Mutational analysis of a nanobody designed against an Acetobacteraceae cupin

The target was a cupin from Acetobacteraceae, possibly a single domain of the protein: MTSKTTATHHTVIDRAELRVTEWRLEPAAATGHHRHDFDYLVVPLTTGVLRAVAANGTTETPLTPGKPYFRKAGVEHDVINAGAAPLAFLEIELKDRPG

The starting nanobody, numbered sequentially rather than by an antibody scheme, was: QVQLVESGGGLVQPGGRLRLSCAASGFSVRTHSMQWYRQSPGTERELVAAILALLDFTDYGDSVKGRFTISRDNAKTTVYLEMNSLKPEDTATYYCSARVGGKDYWGRGTQVTVSS

Here is the predicted structure of the unmutated complex.
């Protein structure tokens, strides 16, 4: 039977316009299955590789510190540190979007 | 070993100013978000200010916005809270905080008393 290490997280900012959560994952650690209610940015703090496992497939995203990427609301997945080193990123959810 | 040590509190008159320091060791203040909280007797701890890892993006509690400024000095491994226009309702024990290795760390706190 597989034993999973759970990612740790910390909501640093939570206001009407946005929420910022700092995530940290040891190798093979996972966020757990979740669905994103908001559009969001990921700002890597470390170099690494995130593996997203969704019902329709698995993708890997390389992380480069300070090189953000954007995702649309509705993404549903489990996210795993696919690398050999500890990994960290900021997740910036955009709550109050103009038009 | 992760350690946070606050200093710079004291007794000050209304309208005064103080600068609090949080000396950090055992982790990088550049790559971890840092926060200041405060607590008065009989109340829950309240977030005062936050600064994001890597970015110089900050946020503040509504009651202190425009009066307080959080900053960090990576070379000194120190986070600051500059407090201006202090009011009696700012009287509290002030704590810096960080989450390192999945655990919340707090300093012992520094007392700020605003009274005439």
């Amino acid at each position: 039977m597989t034993s999973k290490t759970t990612a740790t997280h910390h909501t640093v900012i939570d206001r009407a316009e946005l929420r910022v959560t700092e995530w940290r994952l040891e190798p093979a650690a996972a966020t757990g299955h979740h669905r994103h209610d908001f559009d969001y940015l990921v700002v890597p703090l470390t170099t690494g590789v995130l593996r997203a496992v969704a019902a329709n497939g698995t993708t890997e995203t390389p992380l480069t510190p300070g090189k953000p990427y954007f995702r649309k609301a509705g993404v549903e997945h489990d996210v795993i540190n696919a690398g050999a080193a500890p990994l960290a990123f900021l997740e910036i959810e955009l709550k109050d979007r103009p038009g | 070993q992760v350690q946070l040590v606050e200093s710079g509190g004291g007794l000050v008159q209304p309208g005064g100013r103080l600068r609090l320091s949080c000396a950090a060791s055992g982790f990088s203040v550049r790559t971890h978000s840092m926060q200041w909280y405060r607590q008065s007797p009989g109340t829950e701890r309240e977030l005062v200010a936050a600064i994001l890892a890597l970015l110089d993006f900050t946020d503040y509690g509504d009651s202190v916005k425009g009066r307080f400024t959080i900053s960090r000095d990576n070379a000194k491994t120190t986070v600051y809270l500059e407090m201006n226009s202090l009011k009696p309702e700012d009287t509290a024990t002030y704590y810096c905080s960080a989450r390192v290795g999945g655990k919340d760390y707090w300093g012992r706190g520094t007392q700020v008393t605003v009274s005439s």

All structures and effects on binding described here were predicted by computation, and none was measured.

The first variant, Leu52Phe with Asp59Leu, was predicted to bind far worse than the starting design. In the binder's CDR2 loop, Leu52 had nestled among target residues Val12, Ile13, Val20 and Leu90, while Asp59 lay against the target's Ile13 and formed a salt bridge with its Arg15. The variant could not be placed reliably on the target. Phenylalanine may have crowded the hydrophobic patch, and leucine could not supply the lost charge.

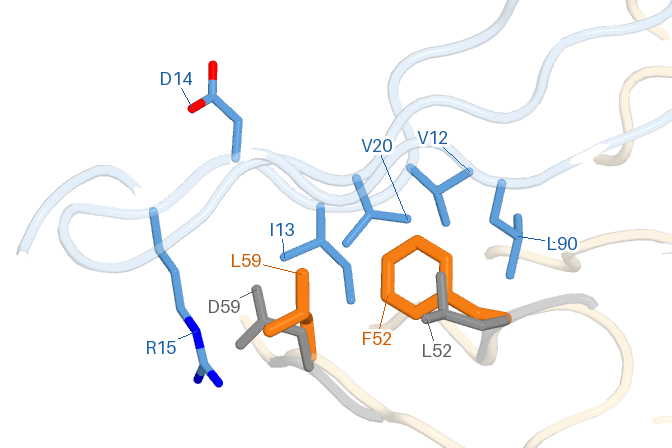
Leu52Phe and Asp59Leu are overlaid on the earlier pose, with old side chains in gray, new ones in orange and target residues, including Val12, Ile13 and Arg15, in blue. Here and below, any dashes link polar atoms that lie close in one sampled model; the text follows the consensus of the predictions, so the two can differ.

Leu55Ile with Phe57Arg also ranked far lower than the starting design, which remained the incumbent. In CDR2, Leu55 had only grazed target Leu90, whereas Phe57 rested on target Ile13. No dependable binding mode emerged. Putting a charge against isoleucine was the more drastic change, although the two effects were not separated.

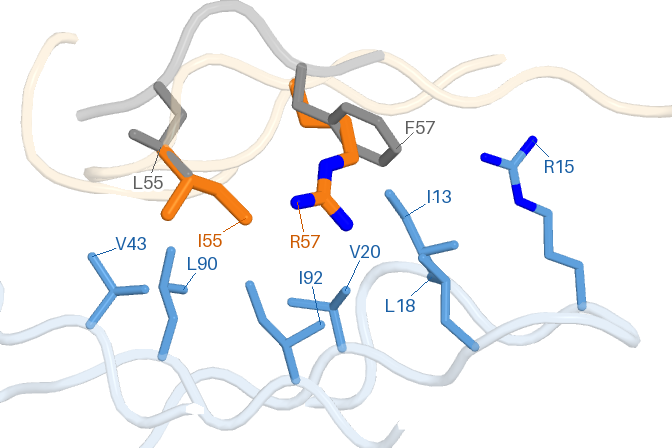
Phe57Arg and Leu55Ile are superimposed on the earlier pose near target Ile13, Arg15 and Leu90.

Combining Leu54Phe and Asp59Ser was predicted to weaken binding greatly. Binder Leu54 had contacted Leu45 in a target loop, and the variant's position was uncertain. The ring may have fitted that site poorly, and serine could not preserve the salt bridge to target Arg15.

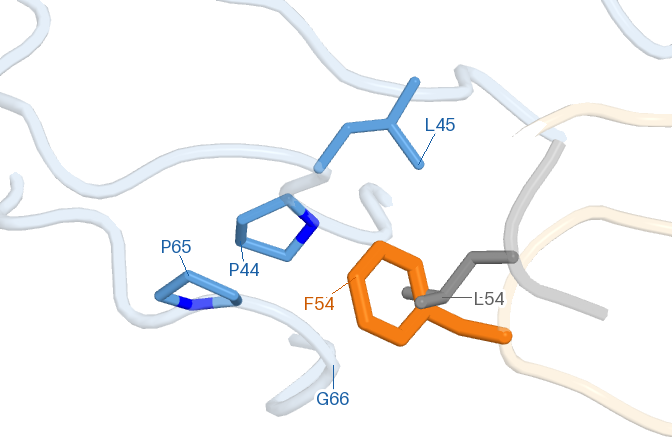
Leu54Phe is shown with target Pro44, Leu45, Pro65 and Gly66.

Predicted affinity fell sharply with Leu52Gln, Leu54Ile and Gly102Gln. These mutations put a polar amide at the binder's contact with the hydrophobic patch, altered the branching beside target Leu45, and added a side chain to a CDR3 glycine that had skimmed target Thr8. With no reliable complex to inspect, lost hydrophobic packing was only a plausible cause.

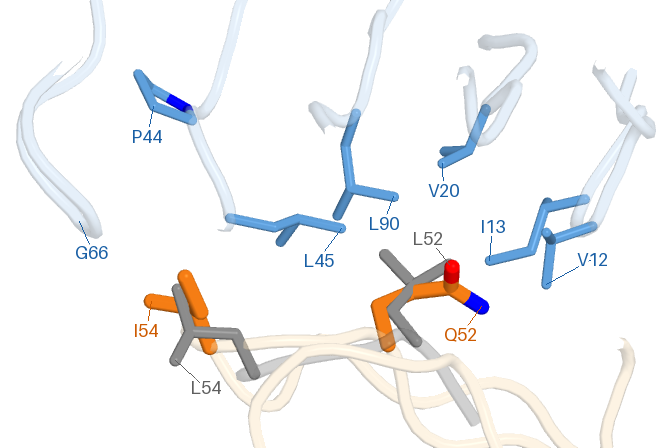
Leu52Gln and Leu54Ile appear beside target Val12, Ile13, Val20, Leu45 and Leu90.

The variant carrying Gln35Glu and Ala50Phe was expected to be a much weaker binder. Binder Gln35 had hydrogen-bonded to target His10 and the backbone of target Val12, while Ala50 lightly touched the target's Val12 and Ile13. The new arrangement was unresolved. Glutamate lacks the amide's hydrogen-bond donor, and phenylalanine may have needed more room than was available.

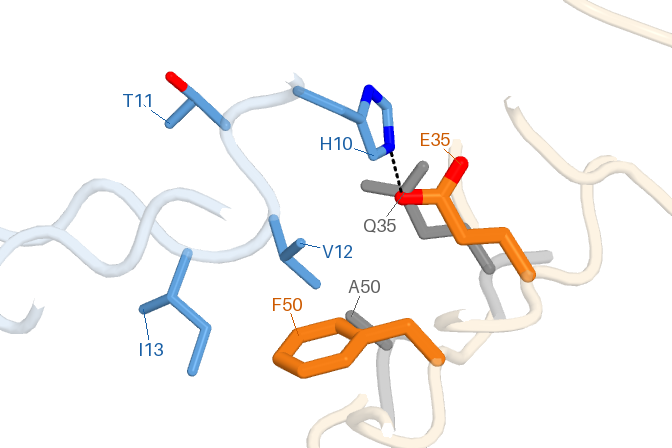
Gln35Glu and Ala50Phe are shown with target His10, Thr11, Val12 and Ile13.

Phe57Tyr with Arg99Glu was predicted to strengthen binding, and this variant became the incumbent. Tyr57 kept an aromatic ring on target Ile13. In CDR3, Arg99 had lain against target His10 and hydrogen-bonded to the backbone of target His9; Glu99 retained the packing and bonded to His10 instead. Binder His32 also gained a hydrogen bond to target Arg24. Removing a positive charge near that arginine may have helped, but neither mutation was tested alone.

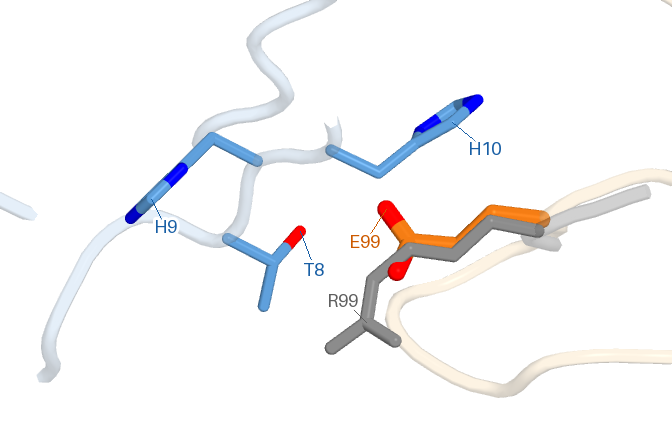
Arg99Glu is shown with target Thr8, His9 and His10.

Against this new incumbent, Leu52Tyr, Leu54Met and Asp59Glu together ranked far lower. The model gave no trustworthy placement. Tyrosine, like phenylalanine, may have been too bulky for the patch around target Val20. Glutamate preserved the charge facing target Arg15, though its extra length could have disturbed the pairing.

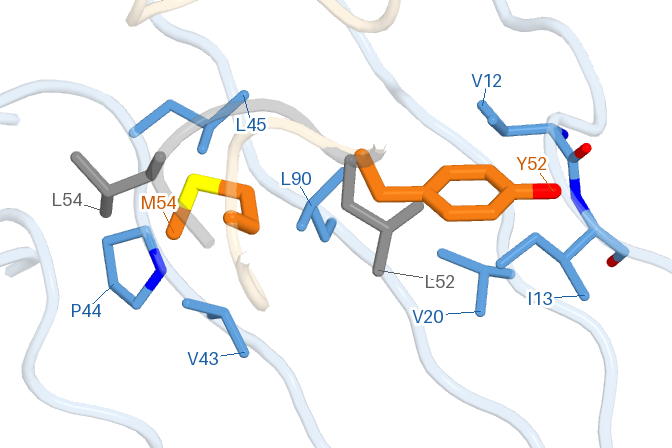
Leu52Tyr and Leu54Met are laid onto the earlier pose near target Val12, Val20, Leu45 and Leu90.

Asp59Val with Glu99Leu was predicted to bind much worse. Both mutations replaced a carboxylate with hydrocarbon, removing the groups that had paired with target Arg15 and hydrogen-bonded to target His10. Either loss could have mattered, and the complex was too uncertain to show any compensating packing.

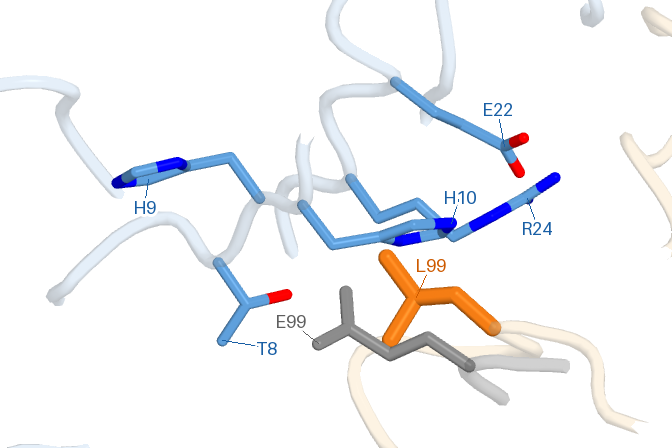
Glu99Leu appears with target Thr8, His9, His10, Glu22 and Arg24.

A large fall in predicted affinity followed Ala53Ser, Leu54His and Glu99Tyr. Binder Ala53 and Leu54 had both leaned on target Leu45, so more polar replacements may have suited that surface poorly. Tyrosine also replaced the carboxylate bonded to target His10, but without a settled binding mode its contribution was unclear.

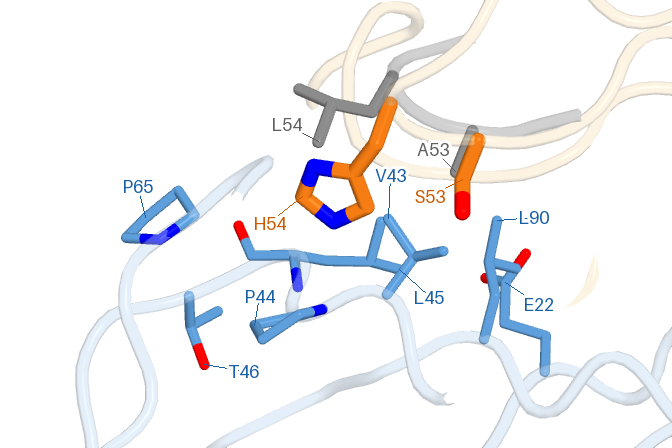
Leu54His and Ala53Ser are overlaid on the earlier pose around target Val43, Pro44 and Leu45.

Thr31Phe with Leu52Arg was expected to yield a far weaker binder. Thr31, in CDR1, had bonded to target Arg24 through its backbone, an interaction that another side chain could in principle retain. Leu52 had used its side chain to contact four nonpolar target residues. Burying a charge there seemed the likelier problem, although the variant could not be positioned with confidence.

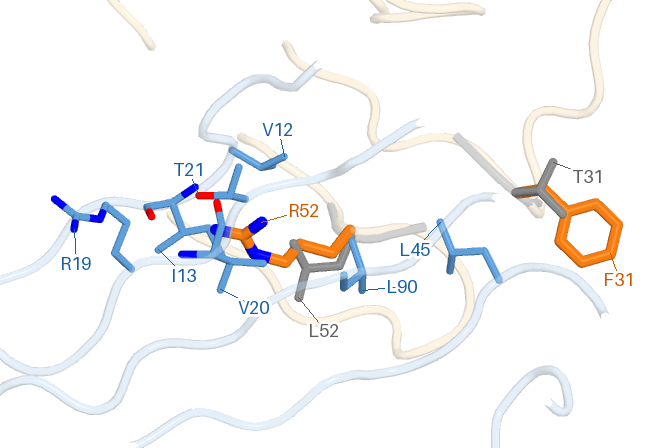
Leu52Arg and Thr31Phe are superimposed on the earlier pose with target Val12, Ile13, Val20, Leu45 and Leu90.

The pairing of Leu54Phe and Leu55Ser ranked far lower. In the incumbent, Leu54 contacted target Leu45, and Leu55 had settled against target Val43 and Leu90. No credible complex was obtained. Serine would have covered little of this hydrophobic surface, and phenylalanine may again have been the wrong shape for position 54.

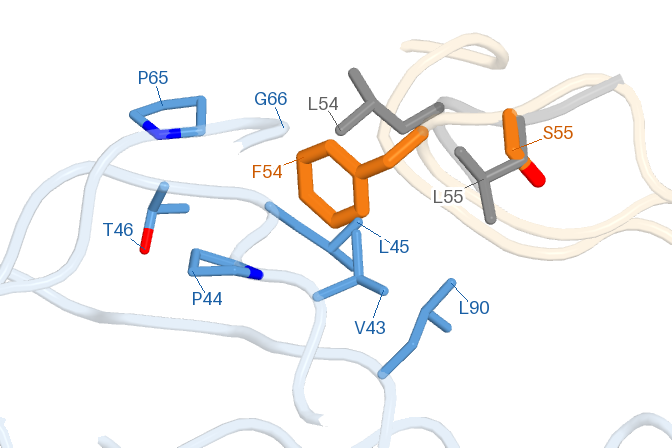
Leu54Phe and Leu55Ser are laid onto the earlier pose beside target Val43, Leu45 and Leu90.

Thr31Met and Gly102Tyr were together predicted to weaken binding substantially. The original residues had supplied only the backbone bond to target Arg24 and a glancing contact with target Thr8, and the variant's placement was ambiguous. The contacts did not explain the result, though CDR3 may have needed glycine's small size or flexibility.

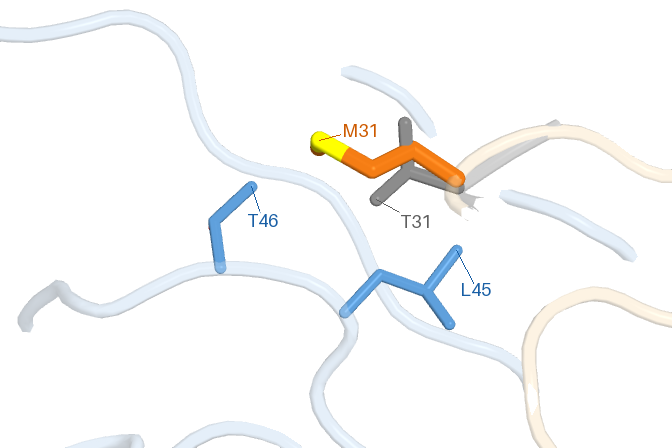
Thr31Met is overlaid on the earlier pose near target Leu45 and Thr46.

With Ser33Leu and Gly101Arg, predicted affinity fell steeply. Binder Ser33 had sat against target Val12 and hydrogen-bonded to target Glu22 through both backbone and side chain. Leucine removed the hydroxyl and added bulk, while arginine introduced a positive charge where Gly101 had brushed target Arg24. Either change might explain why no clear binding mode was found.

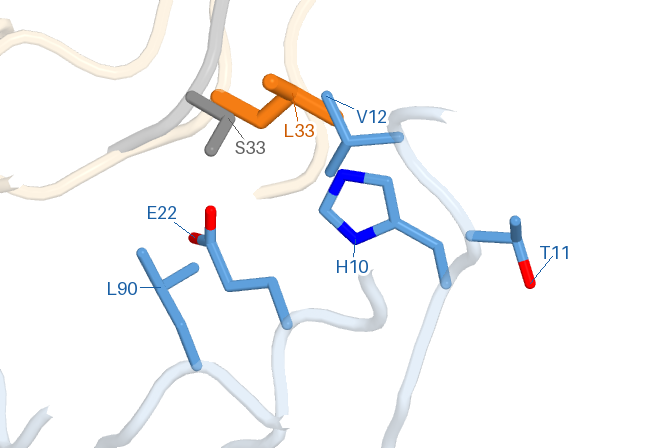
Ser33Leu is superimposed on the earlier pose with target His10, Val12 and Glu22.

The variant combining Arg30Glu, Tyr57Phe and Glu99Phe was predicted to bind better and replaced the incumbent. Phe99 gave up glutamate's hydrogen bond but spread its packing across target Thr8, His9, His10 and Arg24, suggesting that this strand surface suited a broad ring. Binder Asp104 gained a hydrogen bond to target His10 and binder Gln35 gained packing against target Val12, while binder Leu55 loosened from target Leu90. The restored Phe57 stayed on target Ile13, and position 30 made no persistent contact before or after. Phe99 offered the most visible explanation, but its effect was not isolated.

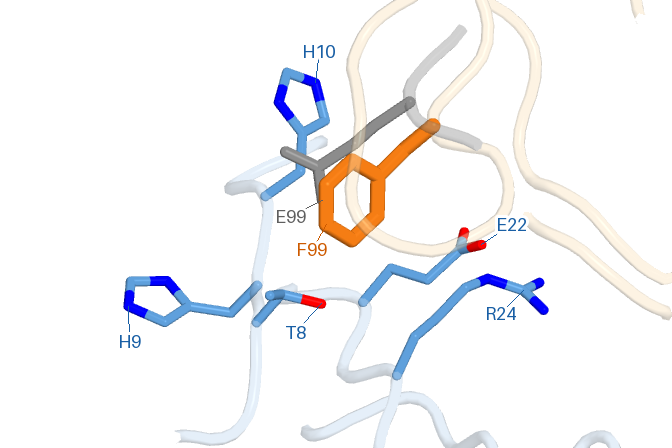
Glu99Phe is shown with target Thr8, His9, His10, Glu22 and Arg24.

Ser33Tyr with Ala50Thr ranked far lower than that incumbent. Both mutations enlarged small binder residues next to target Val12, and the resulting complex was poorly defined. Tyrosine retained a hydroxyl but probably held it too far out to reproduce serine's bond to target Glu22.

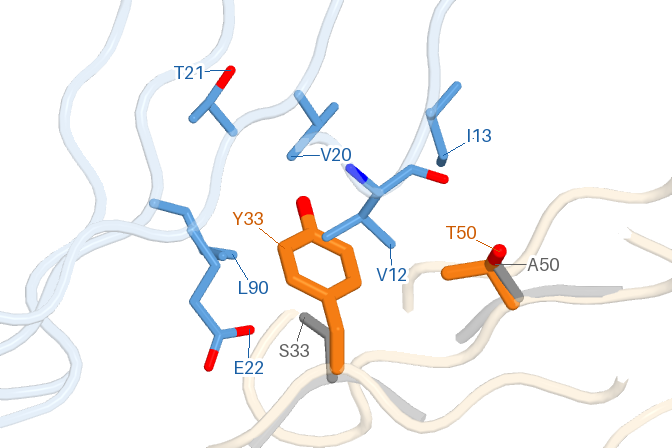
Ser33Tyr and Ala50Thr are laid onto the earlier pose near target Val12, Ile13 and Glu22.

Leu52Lys, Ala53Gly and Gly102Glu were expected to make a much weaker binder. Lysine brought charge to the hydrophobic patch, glycine removed the methyl group that had met target Leu45, and glutamate enlarged a residue lying just at the edge of target Thr8 and Arg24. The modelled position was too doubtful to distinguish these possible causes.

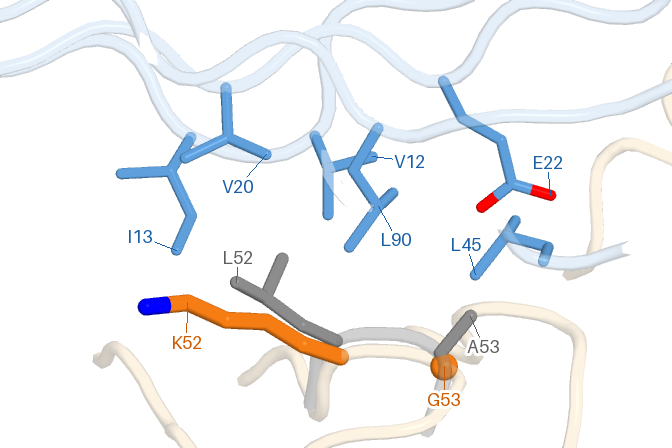
Leu52Lys and Ala53Gly are overlaid on the earlier pose with target Val12, Val20, Leu45 and Leu90.

Predicted affinity also fell greatly for Leu52Glu, Ala53Pro and Asp59Asn. No convincing placement emerged. A carboxylate was presumably a poor match for the nonpolar target residues around Leu52, proline may have distorted CDR2 beside target Leu45, and neutral asparagine could not form a salt bridge with target Arg15.

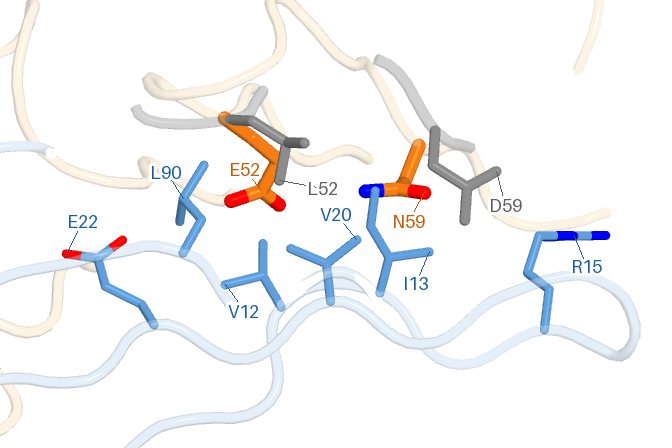
Leu52Glu and Asp59Asn are superimposed on the earlier pose near target Ile13, Arg15, Val20 and Glu22.

Thr31Tyr with Leu55Ile ranked higher, and both mutations were carried forward. Tyr31 kept the backbone hydrogen bond to target Arg24, while Ile55 rested against target Leu90, which leucine had scarcely reached in the incumbent. Binder Phe99 also extended its packing to target Glu22. A closer fit may explain the gain, though neither mutation could be credited alone. The result also suggested that Phe57Arg had been the liability when Leu55Ile was tried in the starting design.

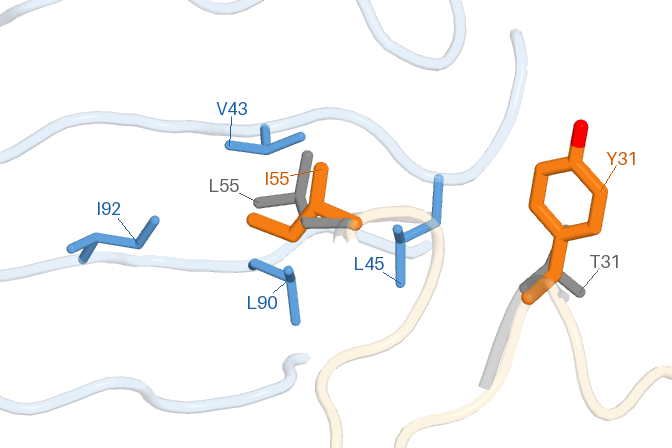
Thr31Tyr and Leu55Ile appear with target Val43, Leu45, Leu90 and Ile92.

Tyr31Glu with Gly102Leu was predicted to bind far worse, so the incumbent was retained. Tyr31 had contacted target Arg24 through its backbone, and Gly102 had only brushed target Thr8 and Arg24. These contacts offered little explanation, and the variant had no well-defined position. As with the other replacements of Gly102, a side chain may have hindered the loop.

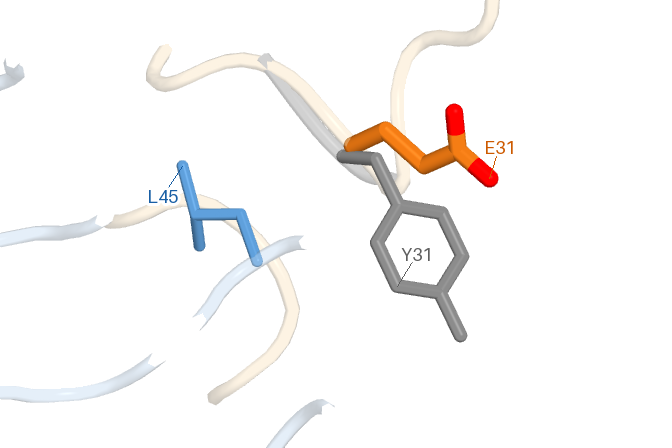
Tyr31Glu is shown beside target Leu45.

The best design overall was therefore the variant that introduced Thr31Tyr and Leu55Ile. It ranked far higher than the starting nanobody and had a confidently modelled interface. Its net mutations were Arg30Glu, Thr31Tyr, Leu55Ile and Arg99Phe, giving the sequence: QVQLVESGGGLVQPGGRLRLSCAASGFSVEYHSMQWYRQSPGTERELVAAILALIDFTDYGDSVKGRFTISRDNAKTTVYLEMNSLKPEDTATYYCSAFVGGKDYWGRGTQVTVSS

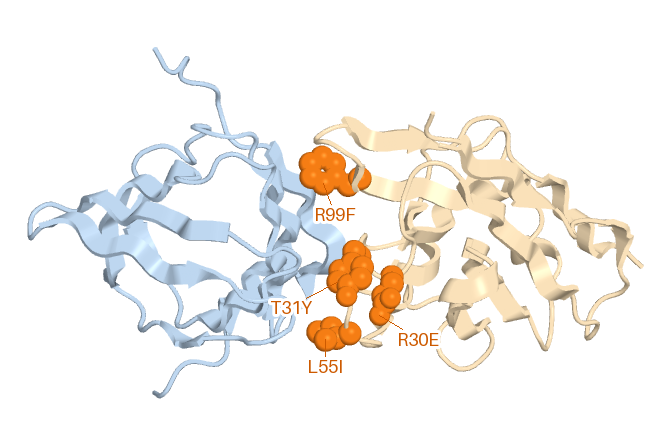
The whole final complex is shown with the target in pale blue, the binder in pale orange and side chains that differ from the start as orange spheres.

The predictions favored a binder that covered the target's hydrophobic surface with CDR2. Leu52 sat among target Val12, Ile13, Val20 and Leu90, supported by Ala53 and Leu54 on target Leu45, Ile55 on target Leu90, and phenylalanine or tyrosine at position 57 on target Ile13. Polar contacts flanked this patch: binder Asp59 paired with target Arg15, the small Ser33 with target Glu22, Gln35 and Asp104 with target His10, and His32 and the backbone of residue 31 with target Arg24. At binder position 99, the highest-ranking designs laid a phenylalanine across the target strands bearing His10 and Arg24.

The predictions disfavored variants with aromatic, polar or charged residues at binder position 52, larger residues at 33 or 50, arginine at 57, serine at 55, or replacements of Gln35, Ala53, Leu54, Asp59, Gly101 or Gly102. Because every variant carried several mutations, these preferences were inferences from combinations, best supported at repeatedly varied positions such as 52, 54 and 59.